Biochemist: What surface does this antibody Fv cover on its target, an XRE family transcriptional regulator from a Candidatus Saccharibacteria bacterium?

The target sequence is MNEAKLRKSIGSNLQKARKAKRLTQREVAEAVGLTTNYYATLEQGAAIASVETLYAVFKFLGVKASSIFPDRA

The starting Fv is VH: EVQLLESGGGLVQPGGSLRLSCAASGFTFRVFAMSWVRQAPGKGLEWVSAISYDGDETYYADSVKGRFTISRDNSKNTLYLQMNSLRAEDTAVYYCVKLAFYGVPSPRTYIHSWGRGTTVTVSS VL: QSVLTQPPSVSEAPGQRVTIACSGSSSKIGSLSKSWYQQLPGKAPTLLIYYDDQRPSGVSDRFSGSKSGTSASLAISGLQSEDEADYYCAAFDEDSLRTVFGGGTKVTVL

This is the structural model for those sequences.
């Protein structure tokens, strides 16, 4: 429901998708043109990401948004 | 600094085979898509083939489909192009290229870096 | 046949401005973001412009890119003899990892 909880849920699902591909945070950041620190804060749910930034990360990881976002409250 | 070094070009008869290699350094090779682009003497640039960062997806121009195979070895930071059943019209300089993918509002890929090319001549 | 159309050549006197148009044969290709590559005589191409109007580090601000609708343009201001080269526009279909090139434009400094 609230933004902070949603950001943390998105972040943990990004981490799951990244680890399934056996990639480091630095490698994902490099692939999509982010700093490693900024990408790490996305996985922690501590930063606000634009739709375009999330799309780039989803596209690189090869996953659908439905597999990243929480499926129910 | 990104460096791409092609090798394996040469003179070959029609119907012959060559394998091109591209040694990559200066970037994390295994997270970038790669491509081959060629240029016939006095002609423009022609896309040949592309491969996803993990090697799971490959794509080919119609003119080379079924004859060329793109591959990569991420443990060796090397891109390959196996060229079979070569024809005179395959005569060209072949460039290895690194594709870039940025997280901008509409992420669009472009060619970030070009190798210096390797020459393939198909002639009787 | 090329799906991106460029004039085959343009020329101008030193110090002047040239523009090179790049138009797509379809609305899909025309709507994609464009990149531009400079190929000096006898050399490999190098990146000049990406995302329609972005210059990578080290590219002179005399080069500028723009896009309006489905038509993209490269401008070279303050034309110098070292700008004599072939210039290619390109679009990238990220779904198929296919790069589409224009036919190239030869720039001559008079």
């Amino acid at each position: 429901m609230n933004e902070a909880k949603l950001r943390k849920s998105i972040g943990s699902n990004l981490q799951k998708a990244r680890k399934a591909k056996r990639l480091t945070q630095r490698e994902v950041a490099e692939a999509v043109g982010l700093t490693t620190n900024y990408y790490a804060t996305l996985e922690q749910g501590a930063a606000i990401a634009s739709v375009e930034t999330l799309y780039a990360v989803f596209k690189f990881l090869g996953v659908k948004a439905s597999s990243i976002f929480p499926d129910r409250a | 600094e990104v460096q791409l070094l092609e090798s394996g070009g040469g003179l070959v008869q029609p119907g012959g085979s060559l394998r091109l290699s591209c040694a990559a350094s200066g970037f994390t090779f295994r997270v970038f898509a790669m491509s081959w682009v060629r240029q016939a003497p006095g002609k423009g640039l022609e896309w040949v083939s592309a491969i996803s960062y993990d090697g799971d997806e490959t794509y080919y121009a119609d003119s080379v489909k079924g004859r060329f195979t793109i591959s990569r070895d991420n443990s060796k930071n090397t891109l390959y192009l196996q060229m079979n059943s070569l024809r005179a019209e395959d005569t060209a300089v072949y460039y290895c290229v690194k594709l870039a993918f940025y997280g901008v509002p509409s992420p669009r890929t472009y060619i970030h870096s070009w190798g210096r090319g390797t020459t393939v001549t198909v002639s009787s | 046949q090329s799906v991106l159309t460029q004039p085959p050549s343009v020329s101008e006197a030193p110090g002047q401005r040239v523009t090179i148009a790049c138009s797509g044969s379809s609305s899909k290709i025309g709507s994609l973001s464009k990149s531009w590559y400079q190929q000096l005589p006898g050399k490999a191409p190098t990146l000049l412009i990406y995302y329609d109007d972005q210059r990578p580090s080290g590219v002179s601000d005399r080069f500028s890119g723009s896009k309006s609708g489905t038509s993209a343009s490269l401008a070279i201001s303050g034309l110098q003899s070292e700008d004599e080269a072939d210039y290619y526009c390109a679009a990238f279909d990220e779904d198929s990892l296919r790069t589409v090139f224009g036919g190239g434009t030869k720039v001559t400094v008079l």

Structural biologist: A mostly helical patch, with target A31, V32, A56 and F60 offering nonpolar surface among charged residues such as E27, E30 and K59. Numbering is sequential along each chain. Every structure and binding effect here is computed, not measured.

Biochemist: Do heavy R30K, G103P and P105G together make the binder less effective?

Structural biologist: No, it is predicted to be about equally effective, so the parent sequence stands. Lysine keeps the salt bridge to target E27, trading a hydrogen bond to R22's backbone for packing on L23. Heavy 103 still only grazes the target, and 105 loses its packing on E52. Heavy F101 and Y102 gain contacts, perhaps compensating.

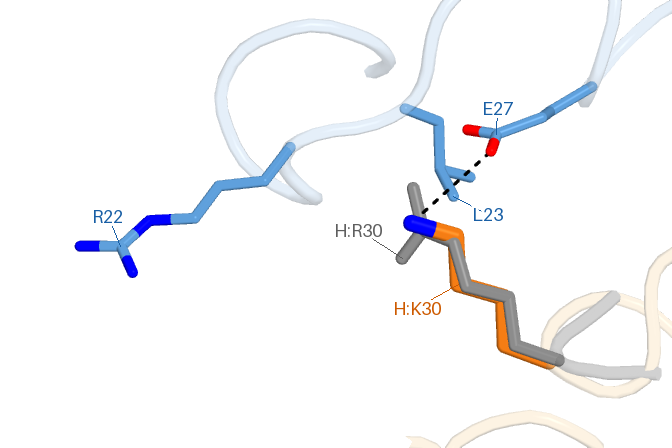
Heavy R30K beside target R22, L23 and E27, with the old side chain gray, the new orange and target residues blue. Only one of the repeated predictions is pictured each time, with dashes for its possible hydrogen bonds; the text counts only contacts that most of the models share.

Biochemist: After heavy V31N and F101Q with light E94D, does it bind more or less avidly?

Structural biologist: Far less avidly, by prediction. Heavy V31 packs against target E27, A31 and F60, heavy F101 against V32, A56 and K59, and light E94 hydrogen-bonds to Y55. The variant cannot be placed reliably. Polar amides may suit those largely greasy surfaces poorly, but no swap is isolated.

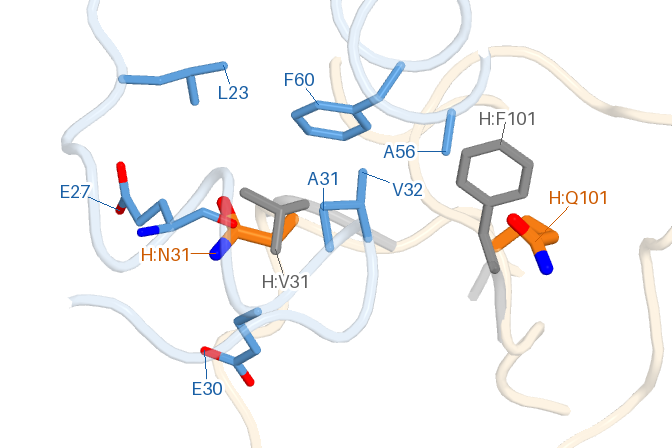
Heavy F101Q and V31N, overlaid on the parent pose near target A31, V32 and F60.

Biochemist: How do heavy Y53K and D54V alter recognition?

Structural biologist: Predicted recognition worsens sharply, leaving no trustworthy pose. The parent's heavy Y53 rests on target F60 and hydrogen-bonds to its backbone, while heavy D54 just brushes K21. Losing the tyrosine's double grip is a plausible cause.

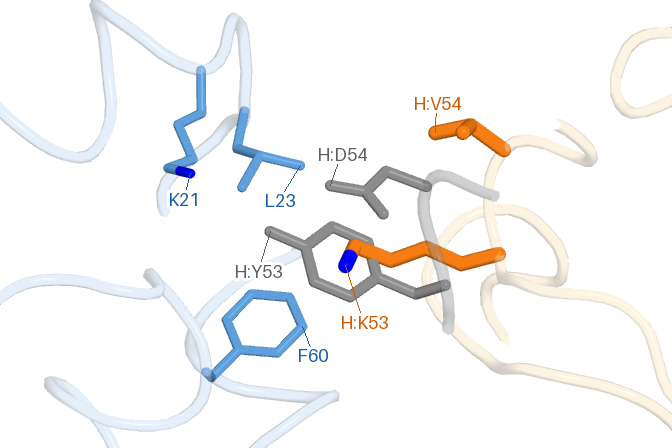
Heavy Y53K and D54V near target K21, L23 and F60.

Biochemist: Do heavy V31F and Y53I weaken it?

Structural biologist: Yes, greatly, in the prediction, and its placement is uncertain. Both original residues contact target F60. Phenylalanine may crowd the valine's site, and isoleucine cannot supply the tyrosine's hydrogen bond.

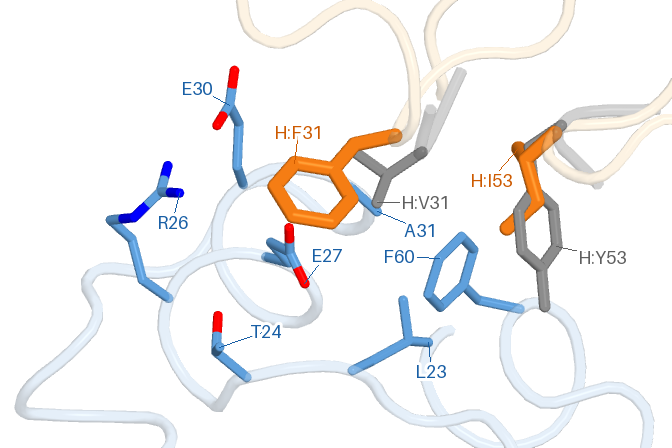
Heavy V31F and Y53I, overlaid on the parent pose near target E27, A31 and F60.

Biochemist: Is binding more or less avid after heavy P107L?

Structural biologist: Apparently neither; modelled binding looks unchanged. The proline in CDR-H3 hardly reaches target Y55, whereas leucine lies against Y55, A56 and K59. That extra contact brings no evident benefit, and we keep the starting sequence.

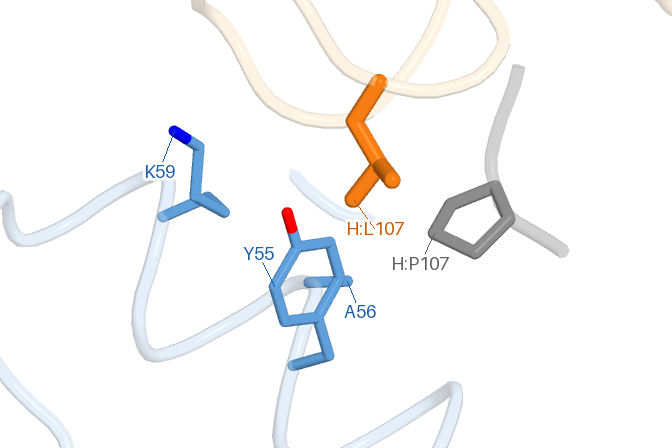
Heavy P107L beside target Y55, A56 and K59.

Biochemist: What does heavy D54E do to recognition?

Structural biologist: Predicted recognition improves. Aspartate in CDR-H2 only skims target K21, but glutamate forms a salt bridge with it. The extra methylene probably brings the charge within reach. This design becomes the parent sequence.

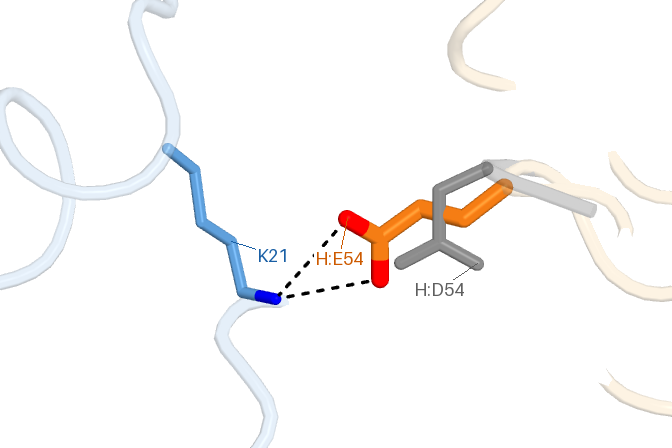
Heavy D54E beside target K21.

Biochemist: Do heavy P107L and R108G make that parent less effective?

Structural biologist: No, more effective, according to the prediction, and both carry forward. Neither position holds a steady contact, before or after. Nearby, heavy F101 leaves target F60 and gains G33, while heavy Y102 packs against F60 and forms a backbone-to-backbone hydrogen bond with A31. The loop may settle differently. P107L alone was neutral on the earlier parent, but R108G never appears alone.

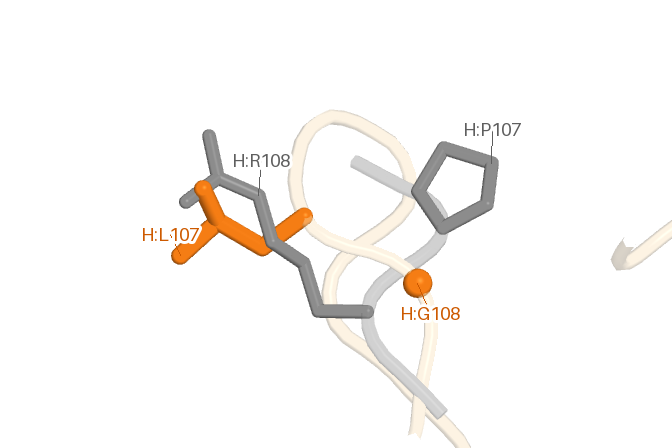
Heavy P107L and R108G, with no target residue close enough to draw.

Biochemist: After heavy E54N, does it bind more or less avidly?

Structural biologist: Much less avidly, the model suggests, so glutamate stays. The shorter, neutral asparagine loses the salt bridge to target K21 and finds no lasting replacement. Both charge and reach seem to matter.

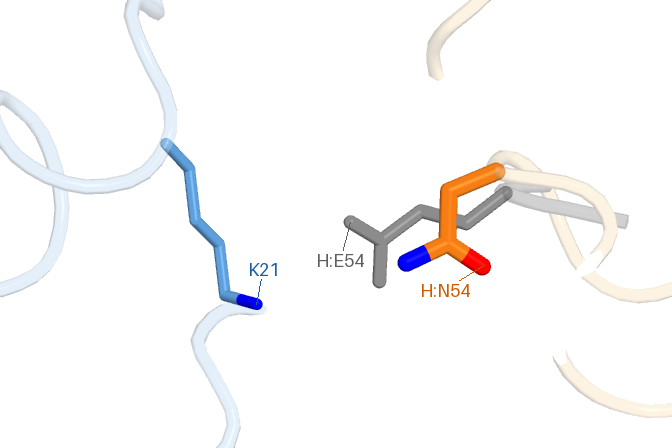
Heavy E54N near target K21.

Biochemist: How do heavy A100G, F101V and T109K alter recognition?

Structural biologist: It is predicted to improve, and all three join the parent sequence. Valine retains phenylalanine's packing on target V32 and G33 and adds A31, so a compact nonpolar group may fit these small residues better. Heavy 100 and 109 make no stable contact either way, though they could shape the loop and share the credit.

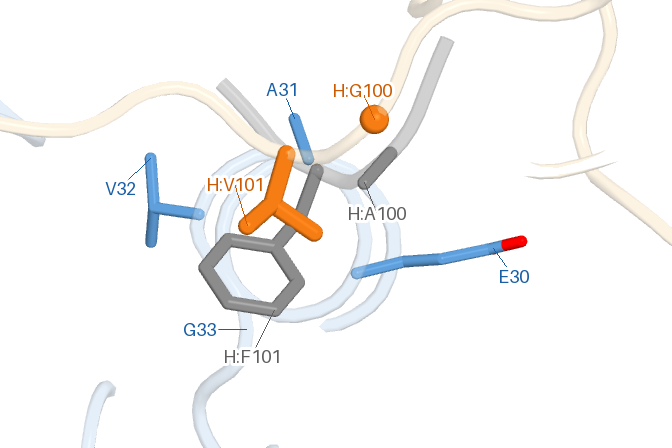
Heavy F101V and A100G near target A31, V32 and G33.

Biochemist: Does light L32S make it less effective?

Structural biologist: No, about equally effective by computation. Neither leucine nor serine at this CDR-L1 position consistently touches the target. The parent keeps leucine.

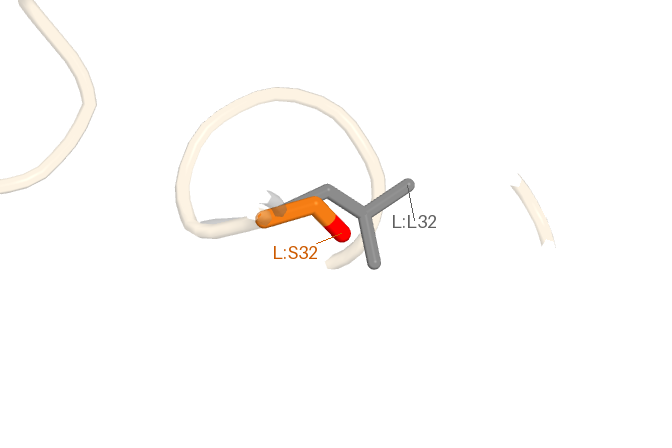
Light L32S, with no target residue within drawing range.

Biochemist: Is it more or less avid after heavy F32L?

Structural biologist: Far less avid, as modelled. The CDR-H1 phenylalanine lies against target E30 and A31, which leucine scarcely reaches. Heavy V101 also loses A31, and heavy Y102 loses both its backbone hydrogen bond and F60, despite small additions elsewhere. The ring may help seat CDR-H3, so it stays.

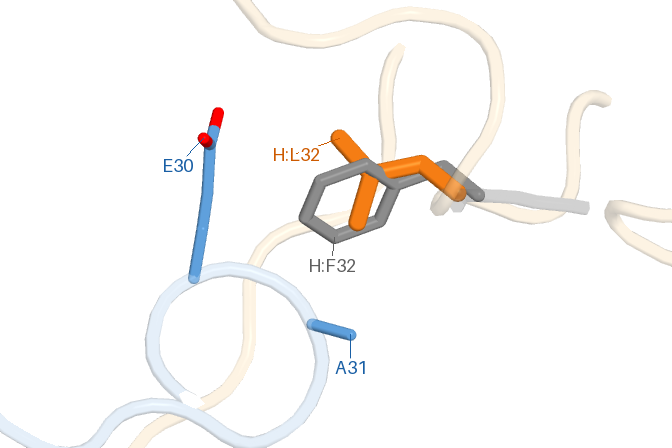
Heavy F32L beside target E30 and A31.

Biochemist: How does recognition respond to heavy R30K with E54D?

Structural biologist: Predicted recognition worsens greatly. Lysine still pairs with target E27 but drops the bond to R22's backbone. Aspartate gives up the K21 salt bridge, and light E94 loses its own with K59. Since R30K appeared in a neutral design earlier, I suspect the shortened acid most.

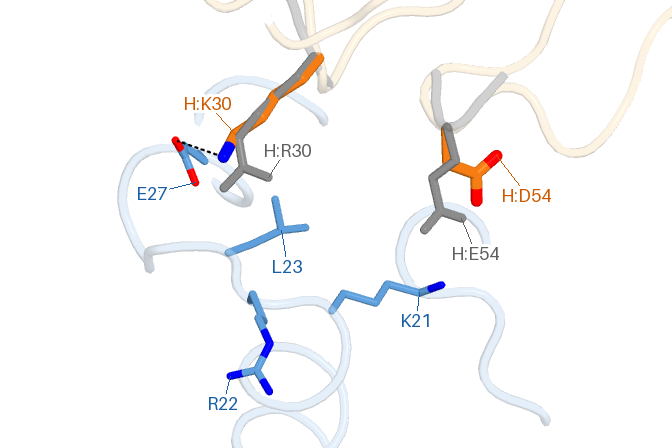
Heavy R30K and E54D near target K21, R22 and E27.

Biochemist: Do heavy S106D and H112D with light D52N weaken it?

Structural biologist: No, predicted binding is about the same, and the parent is retained. None of these positions steadily contacts the target, before or after. Light E94 again loses its salt bridge to K59, so that pairing may be dispensable.

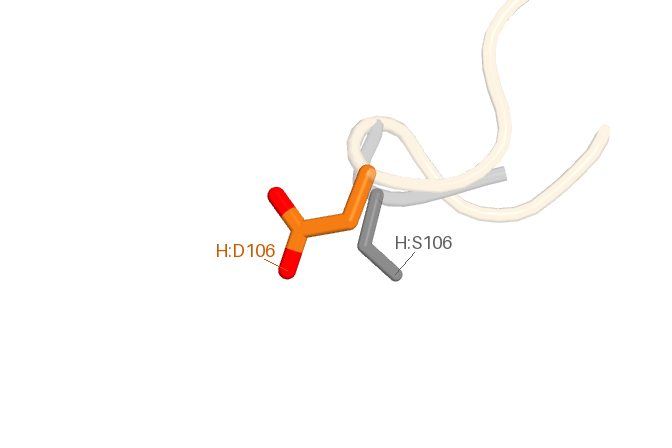
Heavy S106D, with no target residue near enough to show.

Biochemist: After heavy Y53S and Y102T, is binding more or less avid?

Structural biologist: Much less avid, by prediction, with no dependable pose. Both tyrosines pack against target F60, which small polar side chains would probably cover poorly. Heavy 102 bonds to A31 through its backbone, which threonine could in principle still do.

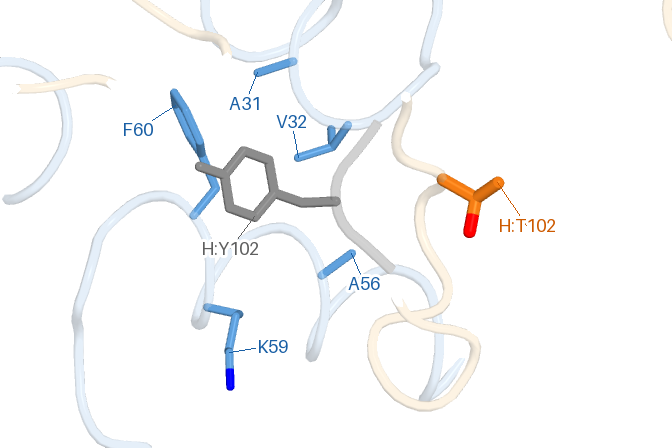
Heavy Y102T, overlaid on the parent pose near target A31, V32 and F60.

Biochemist: How do heavy Y53T and P105L alter recognition?

Structural biologist: Predicted recognition falls steeply, and the binder cannot be positioned with confidence. Threonine removes the ring that meets target F60, while leucine replaces a loop-stiffening proline lying on Y55. Either could contribute.

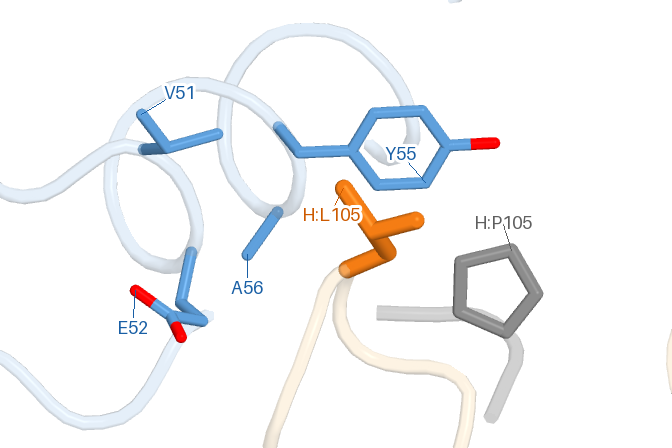
Heavy P105L, overlaid on the parent pose near target E52, Y55 and A56.

Biochemist: Which design comes out best?

Structural biologist: The one carrying heavy D54E, A100G, F101V, P107L, R108G and T109K. It is predicted to bind far better than the start, with a confidently modelled interface.

Its sequence is VH: EVQLLESGGGLVQPGGSLRLSCAASGFTFRVFAMSWVRQAPGKGLEWVSAISYEGDETYYADSVKGRFTISRDNSKNTLYLQMNSLRAEDTAVYYCVKLGVYGVPSLGKYIHSWGRGTTVTVSS VL: QSVLTQPPSVSEAPGQRVTIACSGSSSKIGSLSKSWYQQLPGKAPTLLIYYDDQRPSGVSDRFSGSKSGTSASLAISGLQSEDEADYYCAAFDEDSLRTVFGGGTKVTVL

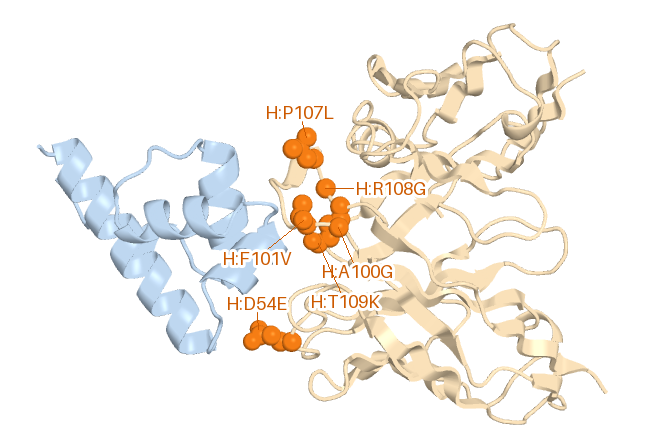
The final complex, with the target pale blue, the binder pale orange and changed side chains as orange spheres.

Biochemist: So what does this target want from a binder?

Structural biologist: The predictions favor a nonpolar core: heavy F32's ring on target E30 and A31, compact heavy V31 and V101 around A31, and heavy Y53 and Y102 on F60. Around it, they favor a long acid at heavy 54 for target K21 and a positive charge at heavy 30 for E27. Heavy T28 hydrogen-bonds to target E30, and heavy V104 and P105 cover Y55.

They argue against shortening or neutralising heavy E54, trading heavy F32 for leucine, or making the core polar. Replacing heavy Y53 also looks risky: every design doing so fares far worse in the predictions, though always alongside another swap.